Nanobody design against a PhnB-like domain-containing protein from Cellulosimicrobium

The starting design is a 116-residue nanobody, and the target is a PhnB-like domain-containing protein, of which the sequence here may be one domain. The model finds no placement of the starting design on the target that it trusts, so there are no dependable contacts to describe at the outset. Structures and binding effects on this page are all computed, none measured, and whether any of these designs really binds is unknown. Each mutant is built from the working design, meaning the best so far, and compared with it. Residues are numbered sequentially along each chain, so nanobody positions may differ from those in antibody schemes.

Target sequence: MTVQLSPYLTFGGNAREAIEFYGAVFGAEPDVDTYASVGPVDDPSQADQVMHSQVDVPGVGAVMASDVPPGMPVSVNPSIALSGGPDESERLHEWFAALSDGGTNAMPIETAPWGDEFGMVTDRFGVVWMVNVAGSAPAS

Starting design: EVQLVESGGGLVQAGGSLGLSCSASGLDFGMRAMGWYRQAPGKQREFVARIIFIGSIAYADTVKGRFTISRDNAKNTVYLQMNSLKPEDTAVYYCSSLDLAGEEYWGQGTLVTVSS

Predicted complex (target, then binder):
């Protein structure tokens, strides 16, 4: 029995595109429930919108996403951090590059003054990601 | 004005434990590394431990498994819990801060003496 903490991202109509993008980034199949799948939908354009979706990344966690109902405001999504040791360096760099595709780089992934590699990017859906690869050597 | 103030140093017997703290003022704990270094008499200052703003932690090999760095952002304080202390851990311990621009700040240090 384990408590889970998962980022839950909200969008104004493009959550399917977002969760499919994250699935491609992390190499995992998204699970998507539309509003039509859970009941009657008055507006046909809402039928295919995402009531709930998620990507489960083995050994890491889950990212979740939905489209807010019509008339509700879309809130600012949180920043998400991915961190790992030197043995995860290749995977973290690959994920950073994939997250950066179509996005805006605030800071390319490079060695920070304290010896870790650190980067930060806003992806094409406006979600901020931070990636850190722990350094193997102490700073002197 | 940035100030880092260490406390908790003292005399302890080998095998014992000691907790250090570093209170920071005049800087936000944002995108930076907070750390501990030490300097024994006649030696160069050496790295002990580092914690960065997203929680990544590093230790010197000589202290790994014995020392634990942590932080309390609400108190603007960084801690170093030192267990299983050895005489070679005797040093002045310095708190440090290093931001993404490379700006570096140091405390005045606190003396830890480990007797055999």
């Amino acid at each position: 029995m384990t408590v889970q903490l998962s980022p839950y991202l909200t969008f104004g109509g493009n959550a399917r595109e977002a969760i499919e993008f994250y699935g491609a980034v992390f190499g995992a199949e998204p699970d998507v429930d539309t509003y039509a799948s859970v009941g009657p939908v008055d507006d046909p354009s809402q039928a295919d919108q995402v009531m709930h979706s998620q990507v489960d990344v083995p050994g890491v966690g889950a990212v979740m996403a939905s489209d807010v109902p019509p008339g509700m405001p879309v809130s600012v999504n949180p920043s998400i951090a991915l961190s790992g040791g030197p043995d995860e360096s290749e995977r973290l760099h690959e994920w950073f590059a994939a997250l950066s595709d179509g996005g805006t780089n605030a800071m390319p992934i490079e060695t920070a003054p304290w010896g870790d590699e650190f980067g930060m990017v806003t992806d094409r859906f406006g979600v901020v990601w931070m990636v850190n690869v722990a350094g193997s050597a102490p700073a002197s | 004005e940035v100030q880092l103030v260490e406390s908790g140093g003292g005399l302890v017997q080998a095998g014992g434990s000691l907790g250090l703290s570093c209170s920071a003022s005049g800087l936000d704990f944002g995108m930076r590394a907070m750390g501990w270094y030490r300097q024994a008499p006649g030696k160069q200052r050496e790295f002990v431990a580092r914690i960065i703003f997203i929680g990544s932690i590093a230790y010197a090999d000589t202290v790994k498994g014995r020392f634990t760095i942590s932080r309390d952002n609400a108190k603007n304080t960084v801690y170093l819990q030192m267990n299983s202390l050895k005489p070679e851990d005797t040093a002045v311990y310095y708190c440090s801060s290093l931001d993404l621009a490379g700006e570096e700040y140091w405390g005045q240090g606190t003396l830890v003496t480990v007797s055999s």

1. The first mutant carries Arg50→Phe/Ser56→Gly/Leu98→Ile. Positions 50 and 56 are in the binder's CDR2 and position 98 is in CDR3; none has a dependable contact beforehand. Our model suggests that Arg50→Phe/Ser56→Gly/Leu98→Ile hinders recognition of the target, so the starting design remains the working design. The mutant has no trustworthy pose either, so the contacts cannot explain the drop.

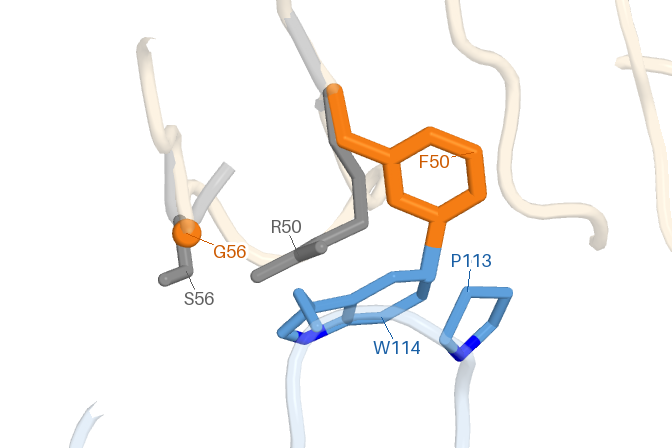
Close-up of Arg50→Phe/Ser56→Gly with the old binder laid onto the new pose, old side chains in gray, new ones in orange and the target's Pro113 and Trp114 in blue. Dashes in these pictures mark polar contacts in a single prediction; a bond that most other predictions lack is treated as absent in the text.

2. This mutant combines Ile52→Asn in CDR2 with Leu98→Ile in CDR3. Neither old residue has a reliable contact. Regarding the target, the Ile52→Asn/Leu98→Ile variant is predicted to be a far better binder than the working design, and it takes over that role. A credible pose now appears: the binder's Asn52 lies against the target's Trp114 and hydrogen-bonds to Asp116 and Asn132, while Ile98 packs against Pro113 and Trp114. A likely contributor is that asparagine's polar side chain can form hydrogen bonds that isoleucine's cannot, though the two mutations are not separated.

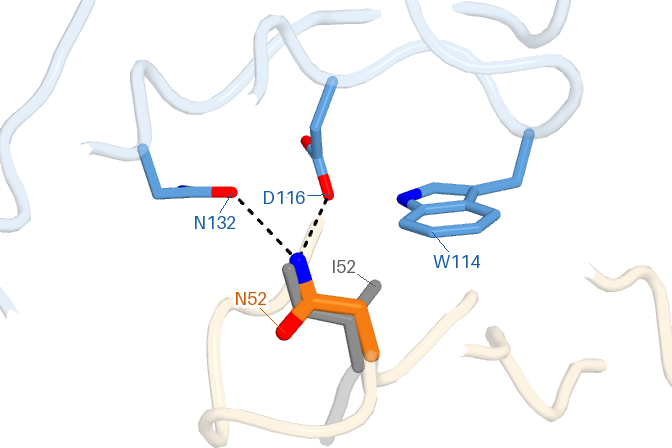
Close-up of Ile52→Asn with the target's Trp114, Asp116 and Asn132.

3. Arg32→Met/Arg50→Met/Ala58→Thr changes CDR1 once and CDR2 twice. The binder's Arg50 forms a salt bridge with the target's Asp116, hydrogen-bonds to the backbone of Trp114 and Ser136, and packs against Trp114 and Gly115. Arg32 only grazes Trp114, and Ala58 only grazes Gly135 and Ser136. The sequence containing all three mutations is predicted to bind the target much more loosely, and the working design stays. The confident pose is gone. Methionine has no charge with which to replace the salt bridge, which may be part of the reason, but the three changes arrive together.

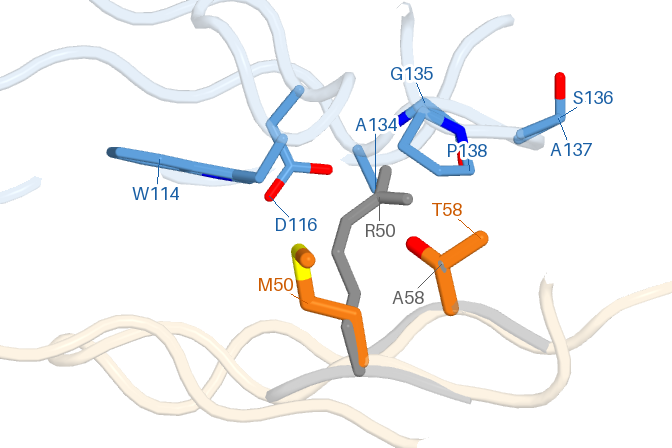
Close-up of Arg50→Met/Ala58→Thr laid onto the earlier design's pose, with target residues including Trp114, Asp116 and Ser136.

4. Arg32→Phe/Ala58→Ile revisits two positions where the working design makes only glancing contacts: Arg32 with the target's Trp114, and Ala58 with Gly135 and Ser136. Our model suggests that Arg32→Phe/Ala58→Ile hinders recognition of the target, and the mutant is set aside. Phe32 still only grazes Trp114. Ile58 does gain packing against Ala134, Gly135 and Ala137, but the binder's Arg50 no longer packs against Gly115. The added bulk at 58 may disturb its neighborhood, though the contacts do not settle which mutation is responsible.

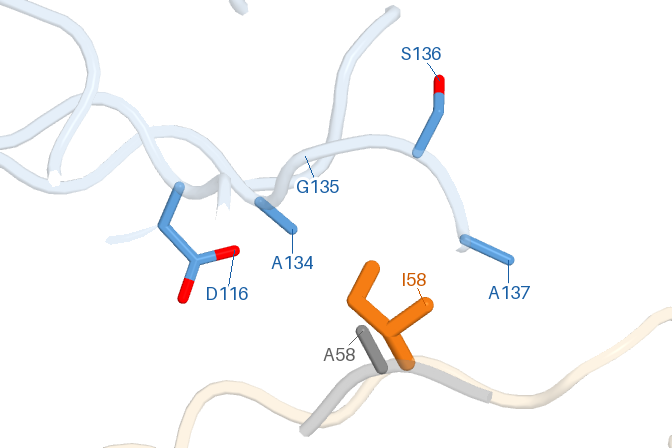
Close-up of Ala58→Ile with target residues including Asp116, Ala134, Gly135 and Ala137.

5. Ala58→Val/Asp99→Asn pairs a CDR2 mutation with one in CDR3. The binder's Ala58 makes slight contact with the target's Gly135 and Ser136, and Asp99 makes slight contact with Pro113 and Trp114. Regarding the target, the Ala58→Val/Asp99→Asn variant is predicted to be a better binder than the working design, and it replaces it. Val58 now packs against Ala137, while Asn99 touches the same residues as lightly as Asp99 did. Valine's larger hydrophobic side chain plausibly helps, but the effect of removing the charge at 99 is not isolated.

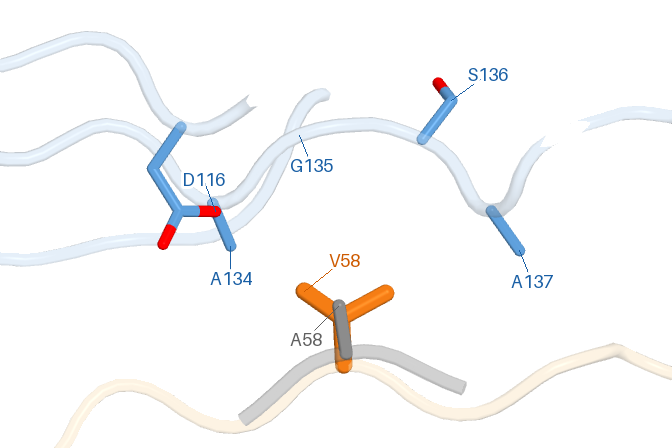
Close-up of Ala58→Val with target residues including Gly135, Ser136 and Ala137.

6. Ala33→Pro/Ser56→Ala affects CDR1 and CDR2. The binder's Ala33 packs against the target's Trp114, and Ser56 hydrogen-bonds to Asn132. The sequence containing Ala33→Pro/Ser56→Ala is predicted to bind the target much more loosely, so the working design is unchanged. No reliable pose remains. Alanine lacks the hydroxyl group needed to replace serine's hydrogen bond, which may contribute; the share due to proline at 33 is unknown.

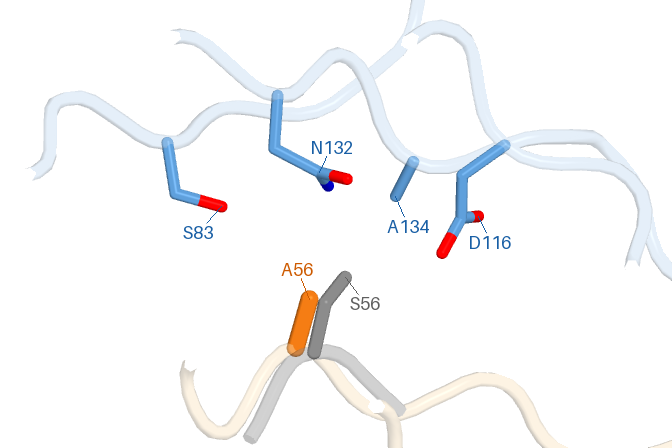
Close-up of Ser56→Ala with target residues including Ser83, Asp116 and Asn132.

7. Asn52→Pro/Phe53→Glu alters two neighbors in CDR2. Asn52 packs against the target's Trp114 and hydrogen-bonds to Asp116 and Asn132; Phe53 packs against Trp114 and Phe118. Our model suggests that Asn52→Pro/Phe53→Glu strongly hinders recognition of the target, and the mutant is not kept. The model no longer places the binder with confidence. A probable factor is the loss of both asparagine's polar group and phenylalanine's aromatic surface, with no way to apportion the damage.

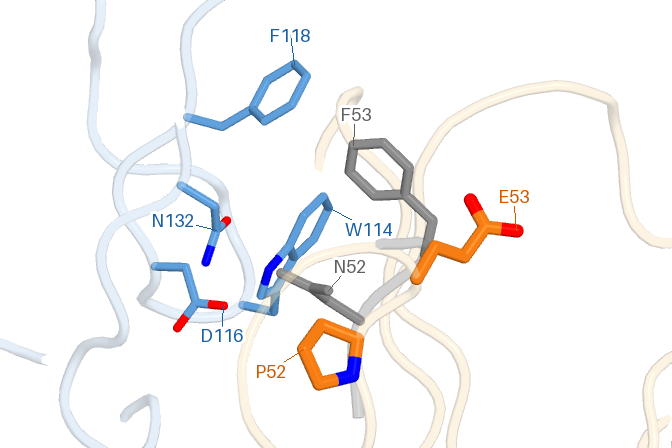
Close-up of Asn52→Pro/Phe53→Glu with the target's Trp114, Asp116, Phe118 and Asn132.

8. Arg50→Pro/Ile98→Asp joins a CDR2 mutation to one in CDR3. Arg50 pairs with the target's Asp116 in a salt bridge, hydrogen-bonds to the backbone of Trp114, and packs against Trp114 and Gly115. Ile98 packs against Pro113 and Trp114. Regarding the target, the Arg50→Pro/Ile98→Asp variant is predicted to be a far worse binder than the working design, which carries on. Again the pose is lost. The mutant removes a positive charge and adds a negative one on a surface that presents Asp116, a plausible electrostatic penalty.

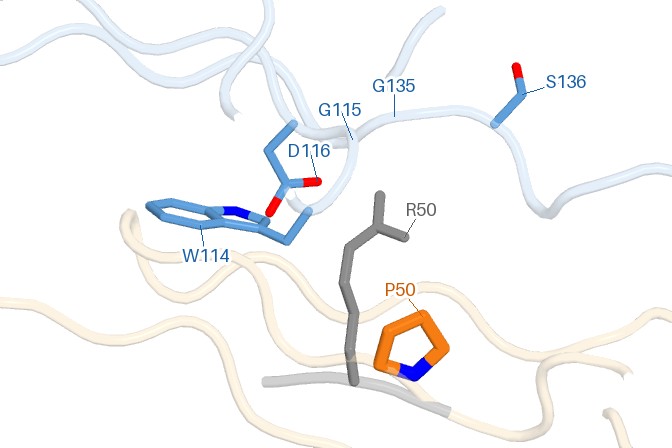
Close-up of Arg50→Pro laid onto the earlier design's pose, with target residues including Trp114, Gly115 and Asp116.

9. Asn52→Thr/Asn99→Asp tests a smaller polar residue in CDR2 and returns position 99 in CDR3 to its starting residue. Asn52 packs against the target's Trp114 and hydrogen-bonds to Asp116 and Asn132; Asn99 lightly touches Pro113 and Trp114. The sequence containing Asn52→Thr/Asn99→Asp is predicted to bind the target much more loosely, and the working design holds. Thr52 keeps the Trp114 packing but makes neither hydrogen bond. Asp99 touches what Asn99 did, and the binder's Ser56 gains a hydrogen bond to Asp116. The loss of Asn52's polar contacts is a likely cause, although the restored negative charge at 99 could also matter.

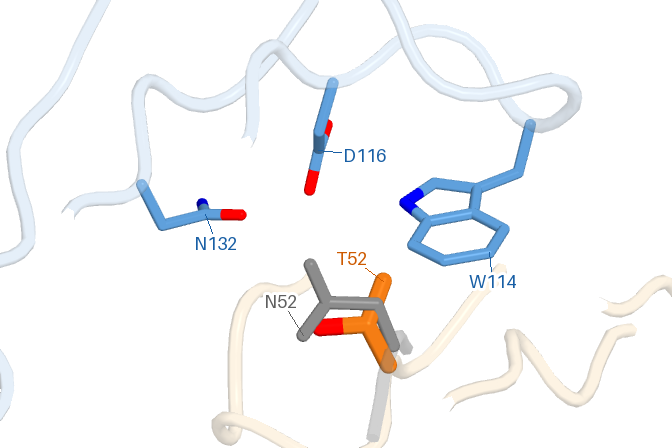
Close-up of Asn52→Thr with the target's Trp114, Asp116 and Asn132.

10. Ile54→Leu/Leu100→Phe/Gly102→Ala changes one CDR2 residue and two in CDR3. The binder's Ile54 packs against the target's Asn132, Leu100 against Met107 and Trp114, and Gly102 merely brushes Pro113. Our model suggests that Ile54→Leu/Leu100→Phe/Gly102→Ala enhances recognition of the target, and this mutant becomes the working design. Leu54 now also reaches Ala81 and Phe118, Phe100 adds Ala112 and Phe118, and Ala102 packs against Pro113. The wider hydrophobic contact probably helps, but the three contributions are not separated.

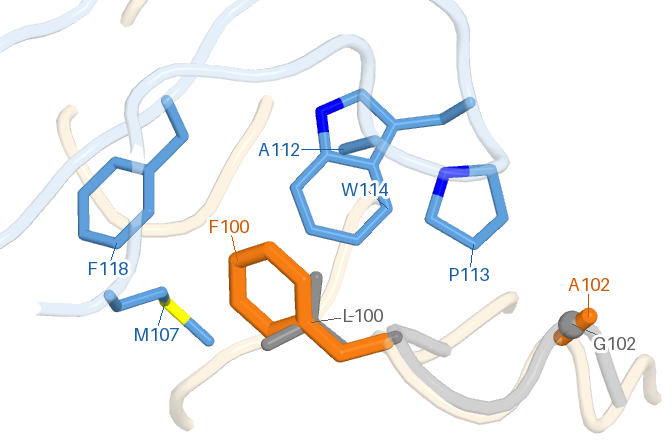
Close-up of Leu100→Phe/Gly102→Ala with target residues including Met107, Pro113, Trp114 and Phe118.

11. Leu54→Tyr/Asn99→Thr affects CDR2 and CDR3. Leu54 packs against the target's Ala81, Phe118 and Asn132, whereas Asn99 has only light contact with Pro113 and Trp114. Regarding the target, the Leu54→Tyr/Asn99→Thr variant is predicted to be a far worse binder than the working design, and it is dropped. It has no dependable pose. Tyrosine is larger and more polar than leucine, so it may fit this mostly hydrophobic spot poorly; the effect of Thr99 is not isolated.

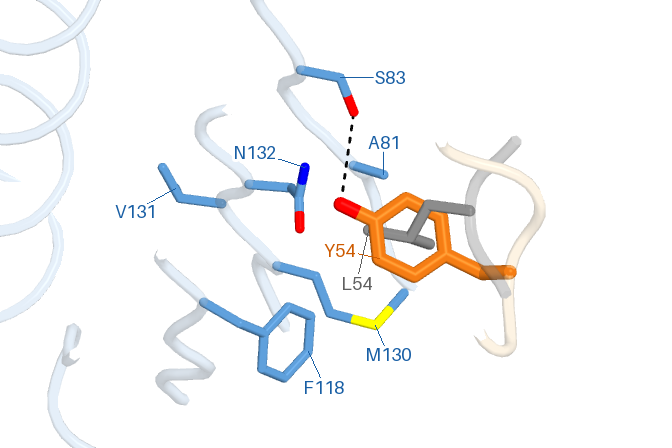
Close-up of Leu54→Tyr with target residues including Ala81, Phe118 and Asn132.

12. Phe53→Arg/Leu54→Met changes adjacent CDR2 residues. Phe53 packs against the target's Trp114 and Phe118, and Leu54 against Ala81, Phe118 and Asn132. The sequence containing Phe53→Arg/Leu54→Met is predicted to bind the target much more loosely, leaving the working design in place. The confident pose disappears. Exchanging an aromatic side chain for a charged one beside Trp114 and Phe118 is a plausible cause, but Met54 may share in it.

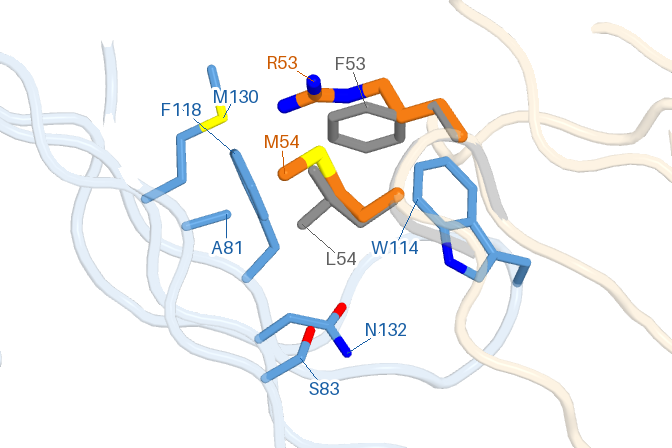
Close-up of Phe53→Arg/Leu54→Met laid onto the earlier design's pose, with target residues including Ala81, Trp114 and Phe118.

13. Asn52→Ile/Ser56→His returns position 52 to its starting residue and enlarges position 56, both in CDR2. Asn52 packs against the target's Trp114 and hydrogen-bonds to Asp116 and Asn132; Ser56 hydrogen-bonds to Asn132. Our model suggests that Asn52→Ile/Ser56→His strongly hinders recognition of the target, so the working design is retained. Ile52 still packs against Trp114, and His56 packs against and hydrogen-bonds to Ser83, but the hydrogen bonds to Asp116 and Asn132 are gone. Leu54 also leaves Ala81. The new polar contact apparently does not compensate for those lost.

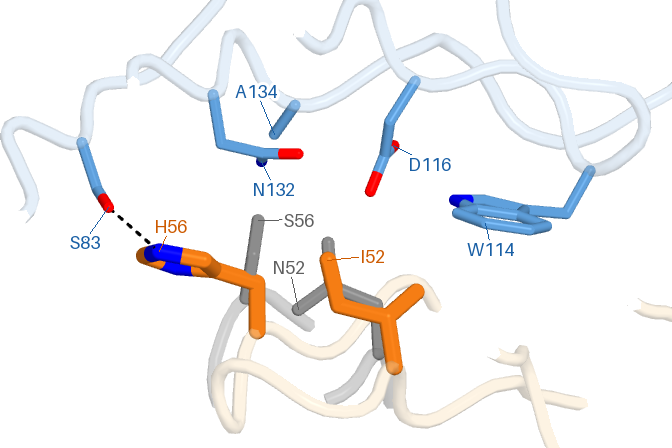
Close-up of Asn52→Ile/Ser56→His with target residues including Ser83, Trp114, Asp116 and Asn132.

14. Asn52→Gln/Phe100→Trp enlarges one residue in CDR2 and one in CDR3. Asn52 makes the contacts just described, while Phe100 packs against the target's Met107, Ala112, Trp114 and Phe118. Regarding the target, the Asn52→Gln/Phe100→Trp variant is predicted to be a worse binder than the working design, and it is not carried forward. Gln52 keeps Trp114 and the hydrogen bond to Asn132 but loses the one to Asp116. Trp100 keeps every Phe100 contact and adds Pro113, yet Arg50 leaves Gly115 and Leu54 leaves Asn132. The extra size may disturb the surrounding packing, with either mutation a possible source.

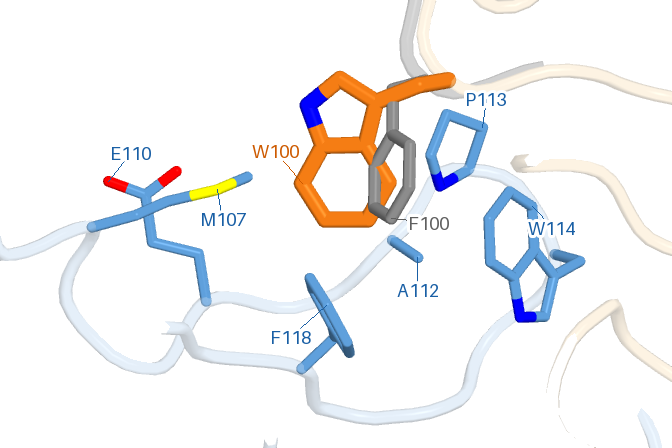
Close-up of Phe100→Trp with target residues including Met107, Pro113, Trp114 and Phe118.

15. Leu54→Val/Val58→Ile makes two hydrophobic exchanges in CDR2. Leu54 packs against the target's Ala81, Phe118 and Asn132, and Val58 against Ala137. The sequence containing Leu54→Val/Val58→Ile is predicted to bind the target more loosely, so the working design stands. Val54 keeps Ala81 and Asn132 but loses Phe118; Ile58 still packs against Ala137, and Arg50 no longer packs against Gly115. Valine's shorter side chain may explain the missing Phe118 contact, though the mutations are not tested apart.

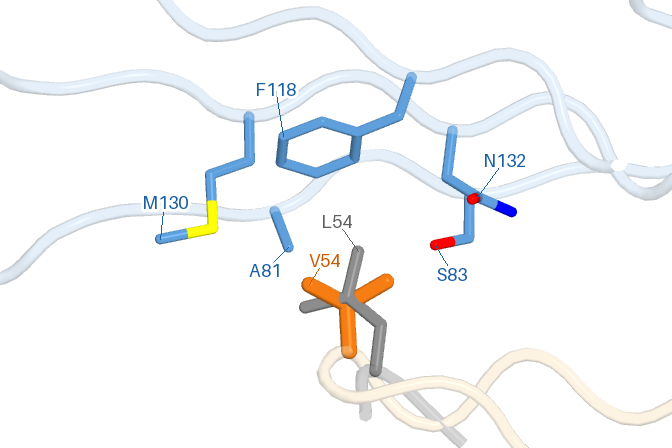
Close-up of Leu54→Val with target residues including Ala81, Phe118 and Asn132.

The best design overall is the mutant from trial 10. It is predicted to bind far better than the starting design, with moderate confidence in its interface.

Final design: EVQLVESGGGLVQAGGSLGLSCSASGLDFGMRAMGWYRQAPGKQREFVARINFLGSIVYADTVKGRFTISRDNAKNTVYLQMNSLKPEDTAVYYCSSINFAAEEYWGQGTLVTVSS

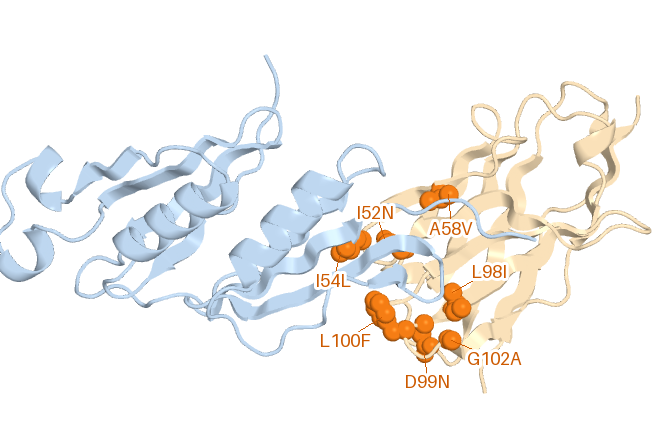
The whole final complex, with the target in pale blue, the binder in pale orange and the side chains that differ from the start as orange spheres.

What this target wants from a binder

The predictions favor a CDR2 that combines charge, polarity and hydrophobic surface. Arg50 supplies a positive charge for the target's Asp116, and both replacements tried once a pose existed, Met and Pro, coincide with its loss. Asn52 hydrogen-bonds to Asp116 and Asn132; Ile, Pro, Thr and Gln all do worse there, each alongside another mutation. A small hydroxyl residue, Ser56, suits Asn132 better than Ala or His in the mutants tried.

Hydrophobic side chains suit the remaining contacts. Phe53 lies against Trp114 and Phe118, where the mutants with Glu or Arg fare far worse. Leu54 reaches Ala81 and Phe118, and the mutants with Tyr, Met or Val all fall short. Val58 covers Ala137; Ile there appears in two weaker mutants, so more bulk is not clearly useful. The unvaried framework residue Phe47 also packs against Ala137 and Pro138.

In CDR3, Ile98, Phe100 and Ala102 cover Pro113, Trp114 and the nearby hydrophobic surface. Ile98 is not sufficient alone, since it also occurs in the first mutant, which has no reliable pose. Trp100 gains a contact without a predicted benefit. Asn99 touches the target only lightly, so its role is uncertain. In CDR1, small Ala33 fits against Trp114, and proline there is best avoided.

The predictions therefore favor keeping Arg50 and Asn52, preserving the hydrophobic surface around them, and avoiding negative charge near Asp116. Because every mutant combines mutations, these preferences are guides to test one position at a time.